The binder, an antibody Fv, covers a patch of a HAD family hydrolase from Pseudomonadota where helices, strands and their connecting loops meet. A helical tryptophan and several aliphatic side chains offer nonpolar surface, interspersed with aspartates and arginines.

Target: MTIQAVIFDAFGTLMKIQDGSHPYRQLMKIGKAHGRRPRPDDASFLMKSAITLTQAAAHLGITASPEQLSTLETVLADEIAAAEAYPDGLKAVKLLQEQGIRIGVCSNLAFPYRQAVLRCYPTLDAYAFSCDLGVMKPEPAIYSWVCDQLGASPTASWMVGDSQRCDRDGPTAVGIRGFFVDRTCNNGDCPELVTFARKVLATAP

Starting design: VH: QVQLVQSGAEVKKPGASVKVSCKASGYTFTNHGMHWVRQAPGQGLEWMGYIYPKQGIIKYNEKFKGKATMTSDTSASTAYMELSSLRSDDTAVYYCARATSFRNFAMDYWGQGTTVTVSS VL: DIVMTQSPSTLSASVGDRVTITCKASQSVINNVAWYQQKPGKAPKLLISDRGKLQSGVPSRFSGSGSGTEFTLTISSLQPDDFATYFCQQYSPQHFTFGQGTKLEIK

Here is the predicted structure of the unmutated complex.
């Protein structure tokens, strides 16, 4: 009956990236302009590798000038700097931490975006970043790992995020109770994270 | 008590391979990650990678990708690190070290170290 | 990679001295800093994790502090057993680098 841990998705759930950048998409366009064919695993490679954008260009075989790479690194840095926490995310984390619930984040992201999560949410108990672990949601290993880092069984853990596949169904398959947050259409299990946090607290004595 | 006991010293020629073992006791092997760290003669410590045996998660320091291969045998509570295509600058002491838990990846227990000497 | 730069490289001190070893990170790290002691021919020993959490069995004369990019290990009253090499390490999170070490020698 005791919820011991809560796991949050990052982008789209705890925080947002401002619209309009897309430095990795721009990198892929440079590669295509120099004859590189897109590969089906390009996105998963980026999300499973602990490398900079410049290192990613080299690993992907993308020919780009130093000036192009410097420009993309600046665009990326600006996008990371502009990322911000949702106010309800900050409040939800605070409410849960005040009740002794351990908090983790589980996120599929390219390596440089880690800094935005760590800046906005520096006090969490575990950070399961796909780029650090070499596994992604909805692979069972990432959920199992974050539960172990939180010192909690899957059945004593709840998860919430904005992806039905990765944040509701994936965790459910390993015994974590998963919730879908839908900030846009109100067609999820909760409309925002304070509502979710209060449901966790109402269930925990 | 927690113990990490490593295999004995190795002397190898350039181009050979070596596999170092690290047998854990005194705790549940699958509850913790295992780091590998090297120390070249007269030098500092250099992180090589970690393995989480339960989940099969392995992360390498980019410097050692393709050089080092980390594996484990959970039934034997043993972690392994294999180095391939040895060169003289791979001469070092190689340590296994247990990861702590709960946000903390500090290395709370260390093996005694395995000296690998690569010379012609 | 986050580079950890220790100073000094070598420190000469006498029994009873207060000594401080500094470790500077090339970018901000949260509290994910550890300190290790290594004696010749031996494996490193964890002294402090999470910047300032003293490990069980480590004497209270050892303390750690700092934030952001600068971290210190302090030994309040040096004992004969404390002559060793000291390493800082960052692990913010799952990204692991050691300082180059500080050798603490008897004066």
């Amino acid at each position: 009956m005791t919820i011991q841990a809560v796991i949050f998705d990052a982008f789209g759930t705890l925080m947002k990236i401002q619209d309009g950048s897309h430095p990795y998409r721009q990198l892929m366009k440079i590669g295509k302009a120099h004859g590189r064919r897109p590969r089906p695993d390009d996105a998963s490679f980026l999300m499973k590798s602990a490398i900079t954008l410049t290192q990613a260009a080299a690993h992907l075989g993308i020919t780009a000038s130093p000036e192009q790479l410097s420009t993309l690194e600046t665009v990326l840095a600006d996008e990371i700097a502009a990322a911000e926490a949702y106010p309800d995310g900050l409040k939800a984390v605070k409410l849960l931490q005040e009740q002794g619930i351990r908090i983790g984040v589980c996120s599929n992201l390219a390596f440089p975006y880690r800094q935005a999560v760590l800046r906005c949410y520096p006090t969490l108990d575990a950070y399961a970043f796909s780029c650090d672990l070499g596994v992604m949601k909805p692979e069972p290993a990432i959920y199992s790992w974050v539960c172990d880092q939180l010192g909690a069984s899957p059945t004593a853990s709840w998860m919430v995020g904005d992806s039905q596949r990765c944040d509701r169904d994936g965790p459910t398959a390993v015994g974590i109770r998963g919730f879908f947050v839908d900030r846009t259409c109100n067609n999820g299990d909760c409309p925002e994270l304070v509502t979710f946090a209060r449901k966790v607290l109402a269930t925990a004595p | 008590q927690v113990q990490l006991v490593q295999s004995g010293a190795e002397v190898k020629k350039p181009g050979a391979s070596v596999k170092v073992s690290c047998k854990a006791s005194g705790y549940t092997f699958t509850n913790h990650g295992m780091h590998w760290v090297r120390q070249a003669p007269g030098q500092g410590l250099e992180w090589m990678g970690y393995i989480y045996p339960k989940q099969g998660i392995i992360k390498y320091n980019e410097k050692f990708k393709g050089k080092a291969t980390m594996t484990s045998d959970t039934s034997a509570s043993t972690a392994y690190m294999e180095l391939s295509s040895l060169r003289s600058d791979d001469t070092a002491v190689y340590y296994c070290a247990r990861a702590t838990s709960f946000r903390n990846f500090a290395m709370d227990y260390w093996g005694q170290g395995t000296t690998v000497t690569v010379s012609s | 990679d986050i580079v950890m730069t220790q100073s000094p490289s070598t420190l000469s001190a006498s029994v009873g001295d207060r000594v401080t070893i500094t470790c500077k990170a090339s970018q901000s790290v949260i509290n994910n800093v550890a300190w290790y002691q290594q004696k010749p021919g031996k494996a490193p020993k964890l002294l402090i994790s999470d910047r300032g959490k003293l490990q069980s069995g480590v004497p209270s004369r050892f303390s750690g502090s700092g934030s952001g990019t600068e971290f210190t290990l302090t030994i309040s009253s040096l004992q004969p057993d404390d002559f060793a090499t000291y390493f800082c390490q960052q692990y913010s999170p799952q990204h692991f680098t050691f300082g180059q070490g500080t050798k603490l020698e008897i004066k």

All structures and outcomes here are computed predictions, plausible but untested by experiment. Binder residues are marked HC (heavy chain) or LC (light chain), and unmarked residues belong to the target. Numbering runs sequentially along each chain, without an antibody scheme.

## Mutant 1: HC 52 and 102

The pairing of HC p.Tyr52Leu with HC p.Phe102Arg seems to hurt predicted binding badly. HC Tyr52 rests against Trp145, which leucine hardly reaches. HC Phe102 lies against Arg102, Leu150 and Gly151, whereas the arginine forms a salt bridge with Asp148. The binder shifts, bringing HC Arg103 near the like-charged Arg102. Lost aromatic packing may be the cost, but the mutations cannot be judged separately.

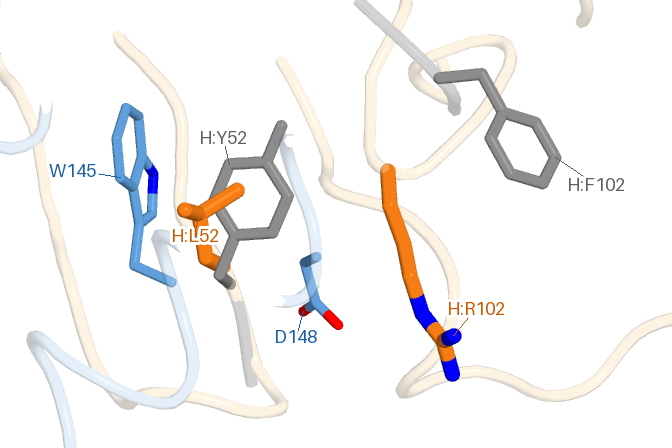
HC p.Tyr52Leu and HC p.Phe102Arg, with the old binder laid onto the new pose: old side chains gray, new ones orange, and target Trp145 and Asp148 blue. Each close-up shows one of several predicted models, with close polar atoms joined by dashes; the description keeps to bonds found in a majority of the models.

## Mutant 2: HC 55 and 57

HC p.Gln55Ile with HC p.Ile57Met is expected to weaken the complex greatly. HC Gln55 lies over Ala141 and Trp145 and hydrogen bonds to Ser144 and Asp148, while HC Ile57 fits against Leu133, Val135 and Trp145. The mutant cannot be placed reliably. Isoleucine's inability to make side-chain hydrogen bonds is one plausible cause, and methionine's flexibility another.

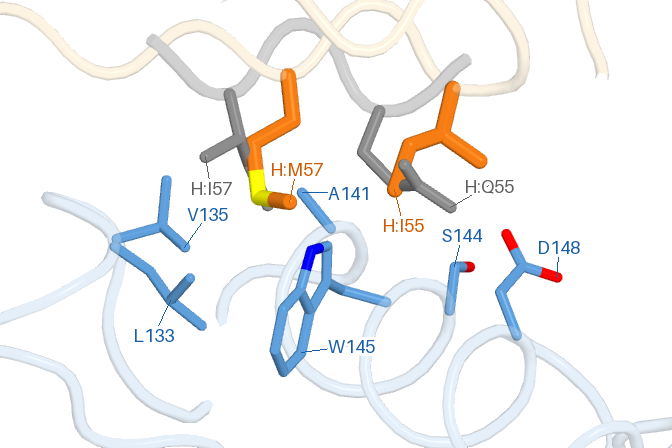
HC p.Gln55Ile and HC p.Ile57Met, with Leu133, Val135, Ser144, Trp145 and Asp148.

## Mutant 3: LC 31

With LC p.Asn31Tyr, the predicted affinity stays about where it was. This CDR-L1 asparagine has no consistent partner, and tyrosine reaches Tyr127. Elsewhere, the salt bridge from HC Lys59 to Asp132 disappears, so gain and loss may cancel. The starting sequence remains the best design so far.

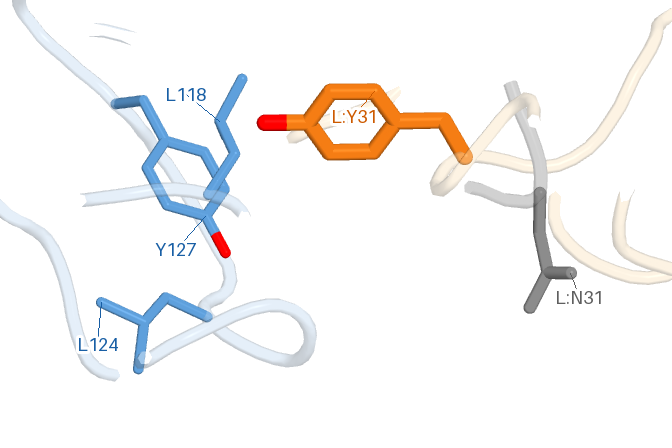
LC p.Asn31Tyr, with Leu118, Leu124 and Tyr127.

## Mutant 4: HC 57 and LC 92

Owing to HC p.Ile57Tyr and LC p.Ser92Gln, the modelled complex weakens sharply. HC Ile57 occupies the nonpolar patch beside Trp145, and the backbone of LC Ser92 hydrogen bonds to Arg114. Both replacements are larger, so crowding is possible, but there is no dependable mutant structure to confirm it.

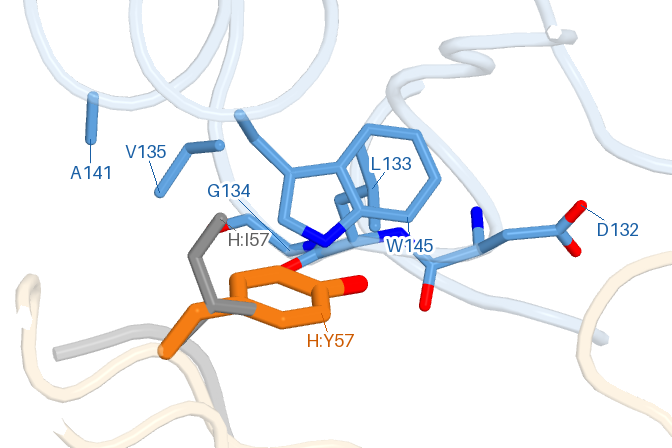
HC p.Ile57Tyr laid onto the earlier design's pose, with Leu133, Val135 and Trp145.

## Mutant 5: LC 31 and 94

If the binder takes on LC p.Asn31Tyr and LC p.Gln94Ser, its complex is predicted to form more readily. LC Gln94, in CDR-L3, bonds to the Tyr127 backbone and contacts Asp132 and Trp145; serine instead hydrogen bonds to Asp132. LC Pro93 trades Arg114 and Leu118 for Asp132, and LC Tyr31 only grazes the target. Since the tyrosine alone changes little, the serine probably supplies the gain, perhaps by letting the loop settle more comfortably. Both mutations are carried forward.

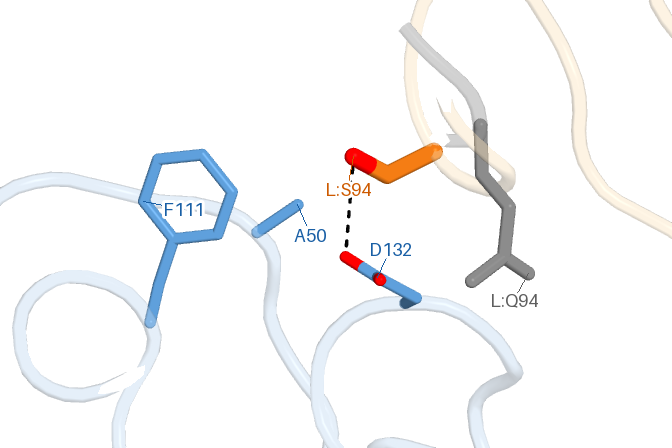
LC p.Gln94Ser, with the old binder laid onto the new pose, beside Ala50, Phe111 and Asp132.

## Mutant 6: LC 94

The LC p.Ser94Lys mutant is expected to bind far less tightly than the best design so far. The hydroxyl that bonds to Asp132 is gone, and no trustworthy arrangement emerges. Lysine looks like a natural partner for aspartate, so the result suggests that fit matters more than charge here.

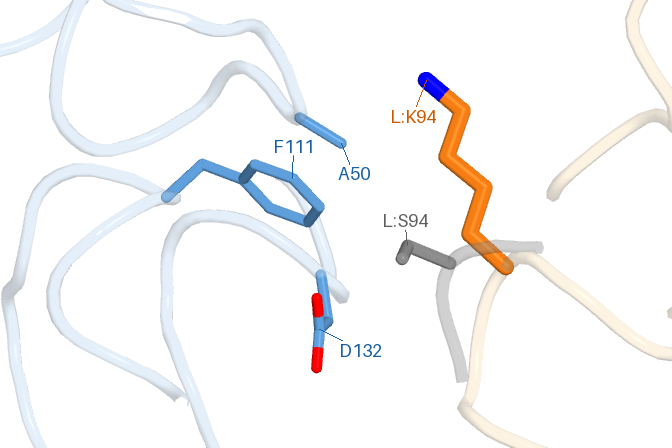
LC p.Ser94Lys, with Ala50, Phe111 and Asp132.

## Mutant 7: HC 55 and 102

Combining HC p.Gln55Tyr with HC p.Phe102Tyr appears to damage predicted binding severely. HC Tyr55 still bonds to Asp148 and finds the Ser144 backbone, but loses Ala141. HC Tyr102 keeps Gln149 and Leu150 while giving up Arg102 and Gly151. These modest contact changes do not fully explain so large a drop.

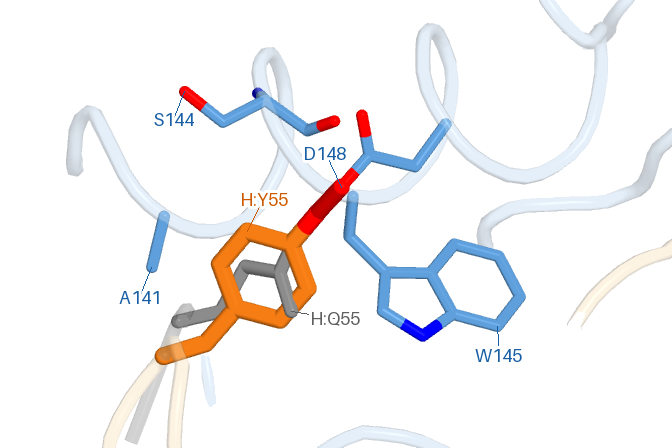
HC p.Gln55Tyr, with Ala141, Ser144, Trp145 and Asp148.

## Mutant 8: HC 52 and 102

HC p.Tyr52Arg together with HC p.Phe102Met is expected to leave the complex much weaker. One ring is removed from Trp145 and the other from the surface around Leu150, and the binder's position becomes uncertain. As in the first mutant, the replacements may be poor substitutes for flat, rigid aromatic faces.

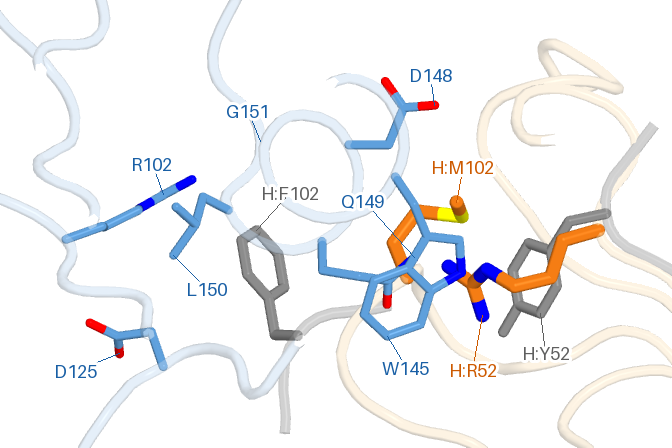
HC p.Tyr52Arg and HC p.Phe102Met laid onto the earlier design's pose, with target Arg102, Trp145, Gln149 and Leu150.

## Mutant 9: HC 59 and 101

With HC p.Lys59Asn and HC p.Ser101Glu, the computed affinity falls. HC Lys59 only brushes Cys131 and Asp132, and asparagine gains a hydrogen bond to the Asp132 backbone. HC Ser101 skims Gln149, while glutamate finds no lasting partner. Both changes make the binder more negative, which may suit a surface bearing Asp132 and Asp148 poorly.

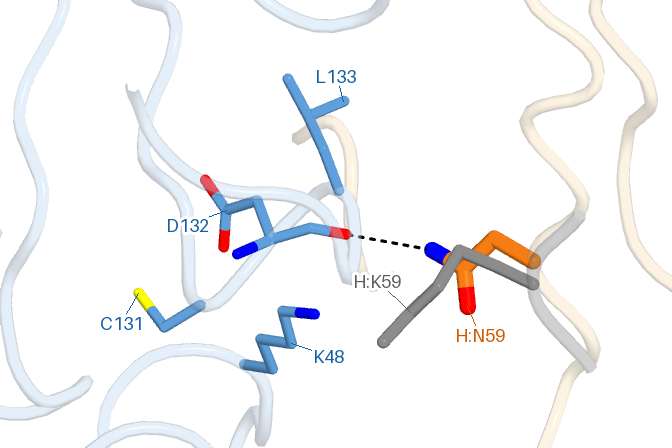
HC p.Lys59Asn, with Lys48, Cys131, Asp132 and Leu133.

## Mutant 10: HC 55 and LC 51

Following HC p.Gln55Leu and LC p.Arg51Thr, the modelled complex weakens drastically. LC Arg51, in CDR-L2, has only marginal contact with Pro122 and Thr123, whereas HC Gln55 bonds to Ser144 and Asp148. Losing that amide is the more obvious suspect, though the mutant has no reliable placement and neither change is tested alone.

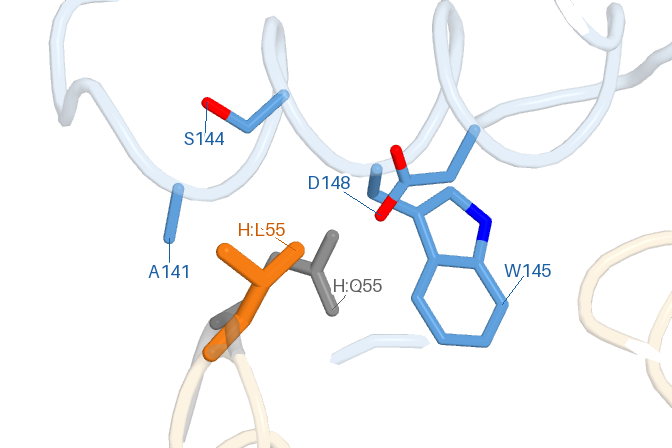
HC p.Gln55Leu, with Ala141, Ser144, Trp145 and Asp148.

## Mutant 11: HC 102 and LC 94

The mutant carrying HC p.Phe102Gln and LC p.Ser94Lys is predicted to bind much less tightly than the best design so far. It lacks both the ring against Leu150 and the hydroxyl at Asp132, and its docking is unresolved. The lysine is very damaging by itself, so we learn little about the glutamine.

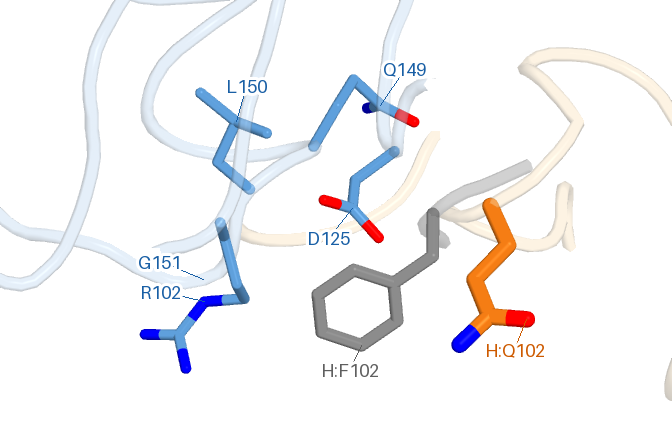
HC p.Phe102Gln, with target Arg102, Gln149, Leu150 and Gly151.

## Mutant 12: HC 52

If the binder undergoes HC p.Tyr52Val, its complex is expected to form far less readily. This single change isolates the CDR-H2 tyrosine that leans on Trp145. No clear binding geometry remains, but a reasonable inference is that valine, although hydrophobic, is too short to replace the ring against the indole.

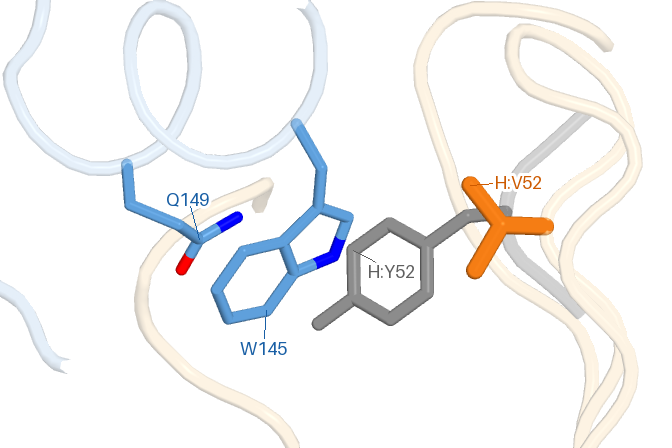
HC p.Tyr52Val, with Trp145 and Gln149.

## Mutant 13: HC 52 and LC 94

HC p.Tyr52Trp alongside LC p.Ser94Lys seems to hurt predicted binding greatly. The original residues engage Trp145 and Asp132, respectively, and the new contacts cannot be assigned. Because LC Lys94 is again present, whether HC 52 tolerates a larger aromatic remains open.

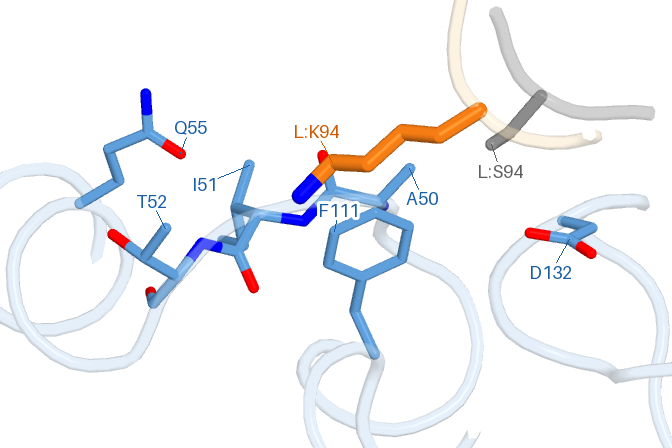
LC p.Ser94Lys laid onto the earlier design's pose, with Ala50, Phe111 and Asp132.

## Mutant 14: HC 103

HC p.Arg103Asn is expected to weaken the complex. The CDR-H3 arginine lies against Asp125. Asparagine bonds to the Leu124 backbone, pairs main chain to main chain with Asp125, and contacts Ala126 and Tyr127. These added contacts do not explain the decline; losing a positive charge beside Asp125 might.

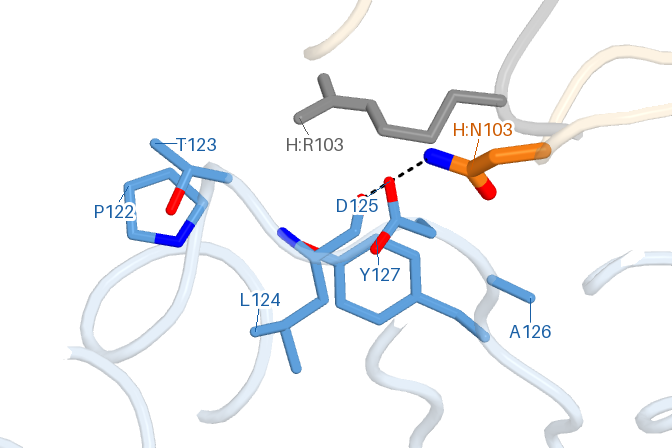
HC p.Arg103Asn, with Leu124, Asp125, Ala126 and Tyr127.

## Mutant 15: HC 101

With HC p.Ser101Lys, the predicted affinity rises. Where serine scarcely meets Gln149, lysine hydrogen bonds to the Asp148 backbone. Elsewhere, LC Tyr31 settles against Leu118 and HC Arg103 loses its packing with Asp125. Extra reach and a positive charge near an acidic residue probably help, consistent with the decline of the double mutant that places glutamate here. The lysine is carried forward.

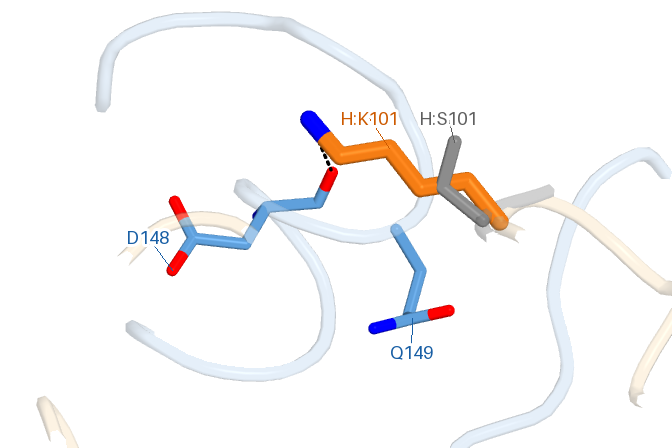
HC p.Ser101Lys, with Asp148 and Gln149.

## Mutant 16: LC 30 and 92

Owing to LC p.Ile30Leu and LC p.Ser92Asp, the modelled complex strengthens. LC Ile30 contacts Leu118, and leucine extends that contact along the helix to Arg114 and Gln115. At LC 92, a hydrogen bond to Arg114 becomes a salt bridge, although the new carboxylate also lies near Asp132. HC Tyr50 gains a bond to the Asp132 backbone, and LC Ser94 transfers its packing from Asp132 to Phe111. The gains presumably outweigh any repulsion, but neither mutation can be credited alone. Both are kept.

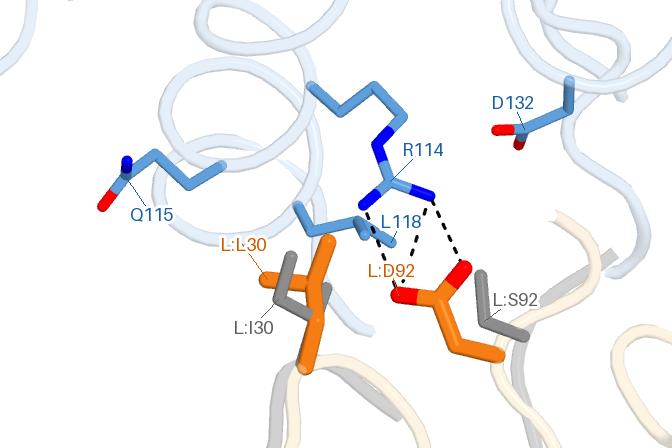
LC p.Ile30Leu and LC p.Ser92Asp, with Arg114, Gln115, Leu118 and Asp132.

## The resulting interface

Mutant 16 is the best design overall and is predicted to bind far better than the start. It carries HC p.Ser101Lys, LC p.Ile30Leu, LC p.Asn31Tyr, LC p.Ser92Asp and LC p.Gln94Ser.

Final design: VH: QVQLVQSGAEVKKPGASVKVSCKASGYTFTNHGMHWVRQAPGQGLEWMGYIYPKQGIIKYNEKFKGKATMTSDTSASTAYMELSSLRSDDTAVYYCARATKFRNFAMDYWGQGTTVTVSS VL: DIVMTQSPSTLSASVGDRVTITCKASQSVLYNVAWYQQKPGKAPKLLISDRGKLQSGVPSRFSGSGSGTEFTLTISSLQPDDFATYFCQQYDPSHFTFGQGTKLEIK

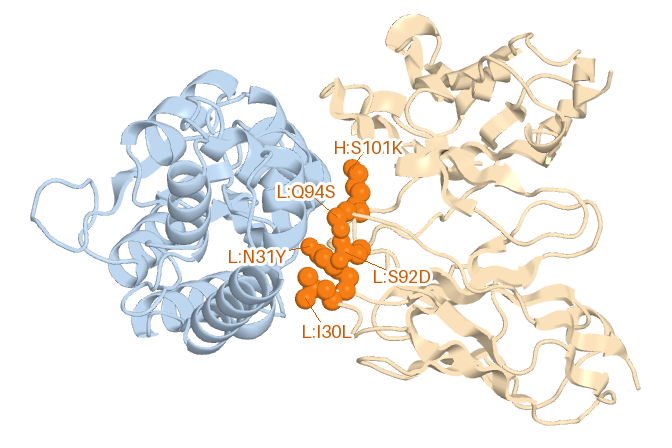
The whole final complex, with the target pale blue, the binder pale orange, and side chains that differ from the start as orange spheres.

The predictions favor a nonpolar cluster around Trp145, built from HC Tyr52, HC Ile57 and HC Phe105. The tyrosine has the most direct support, while HC Phe105 is never varied. Beside this cluster they favor hydrogen-bonding and positive groups: HC Gln55 for Ser144 and Asp148, and HC Lys54 and HC Lys101 for Asp148. In CDR-H3, arginine is preferred to asparagine at HC 103, and HC Phe102 covers Leu150. Every replacement at HC 55, HC 57 or HC 102 fares poorly, though always alongside a second mutation.

On the light chain, the predictions favor a small serine at LC 94, and leucine at LC 30 against the Leu118 helix combined with aspartate at LC 92 facing Arg114. They argue against lysine at LC 94, a short aliphatic side chain at HC 52 and, more tentatively, a more negative heavy-chain surface. A substitution that merely adds contacts or offers an opposite charge is not enough; the side chain apparently also has to fit the space this target leaves for it.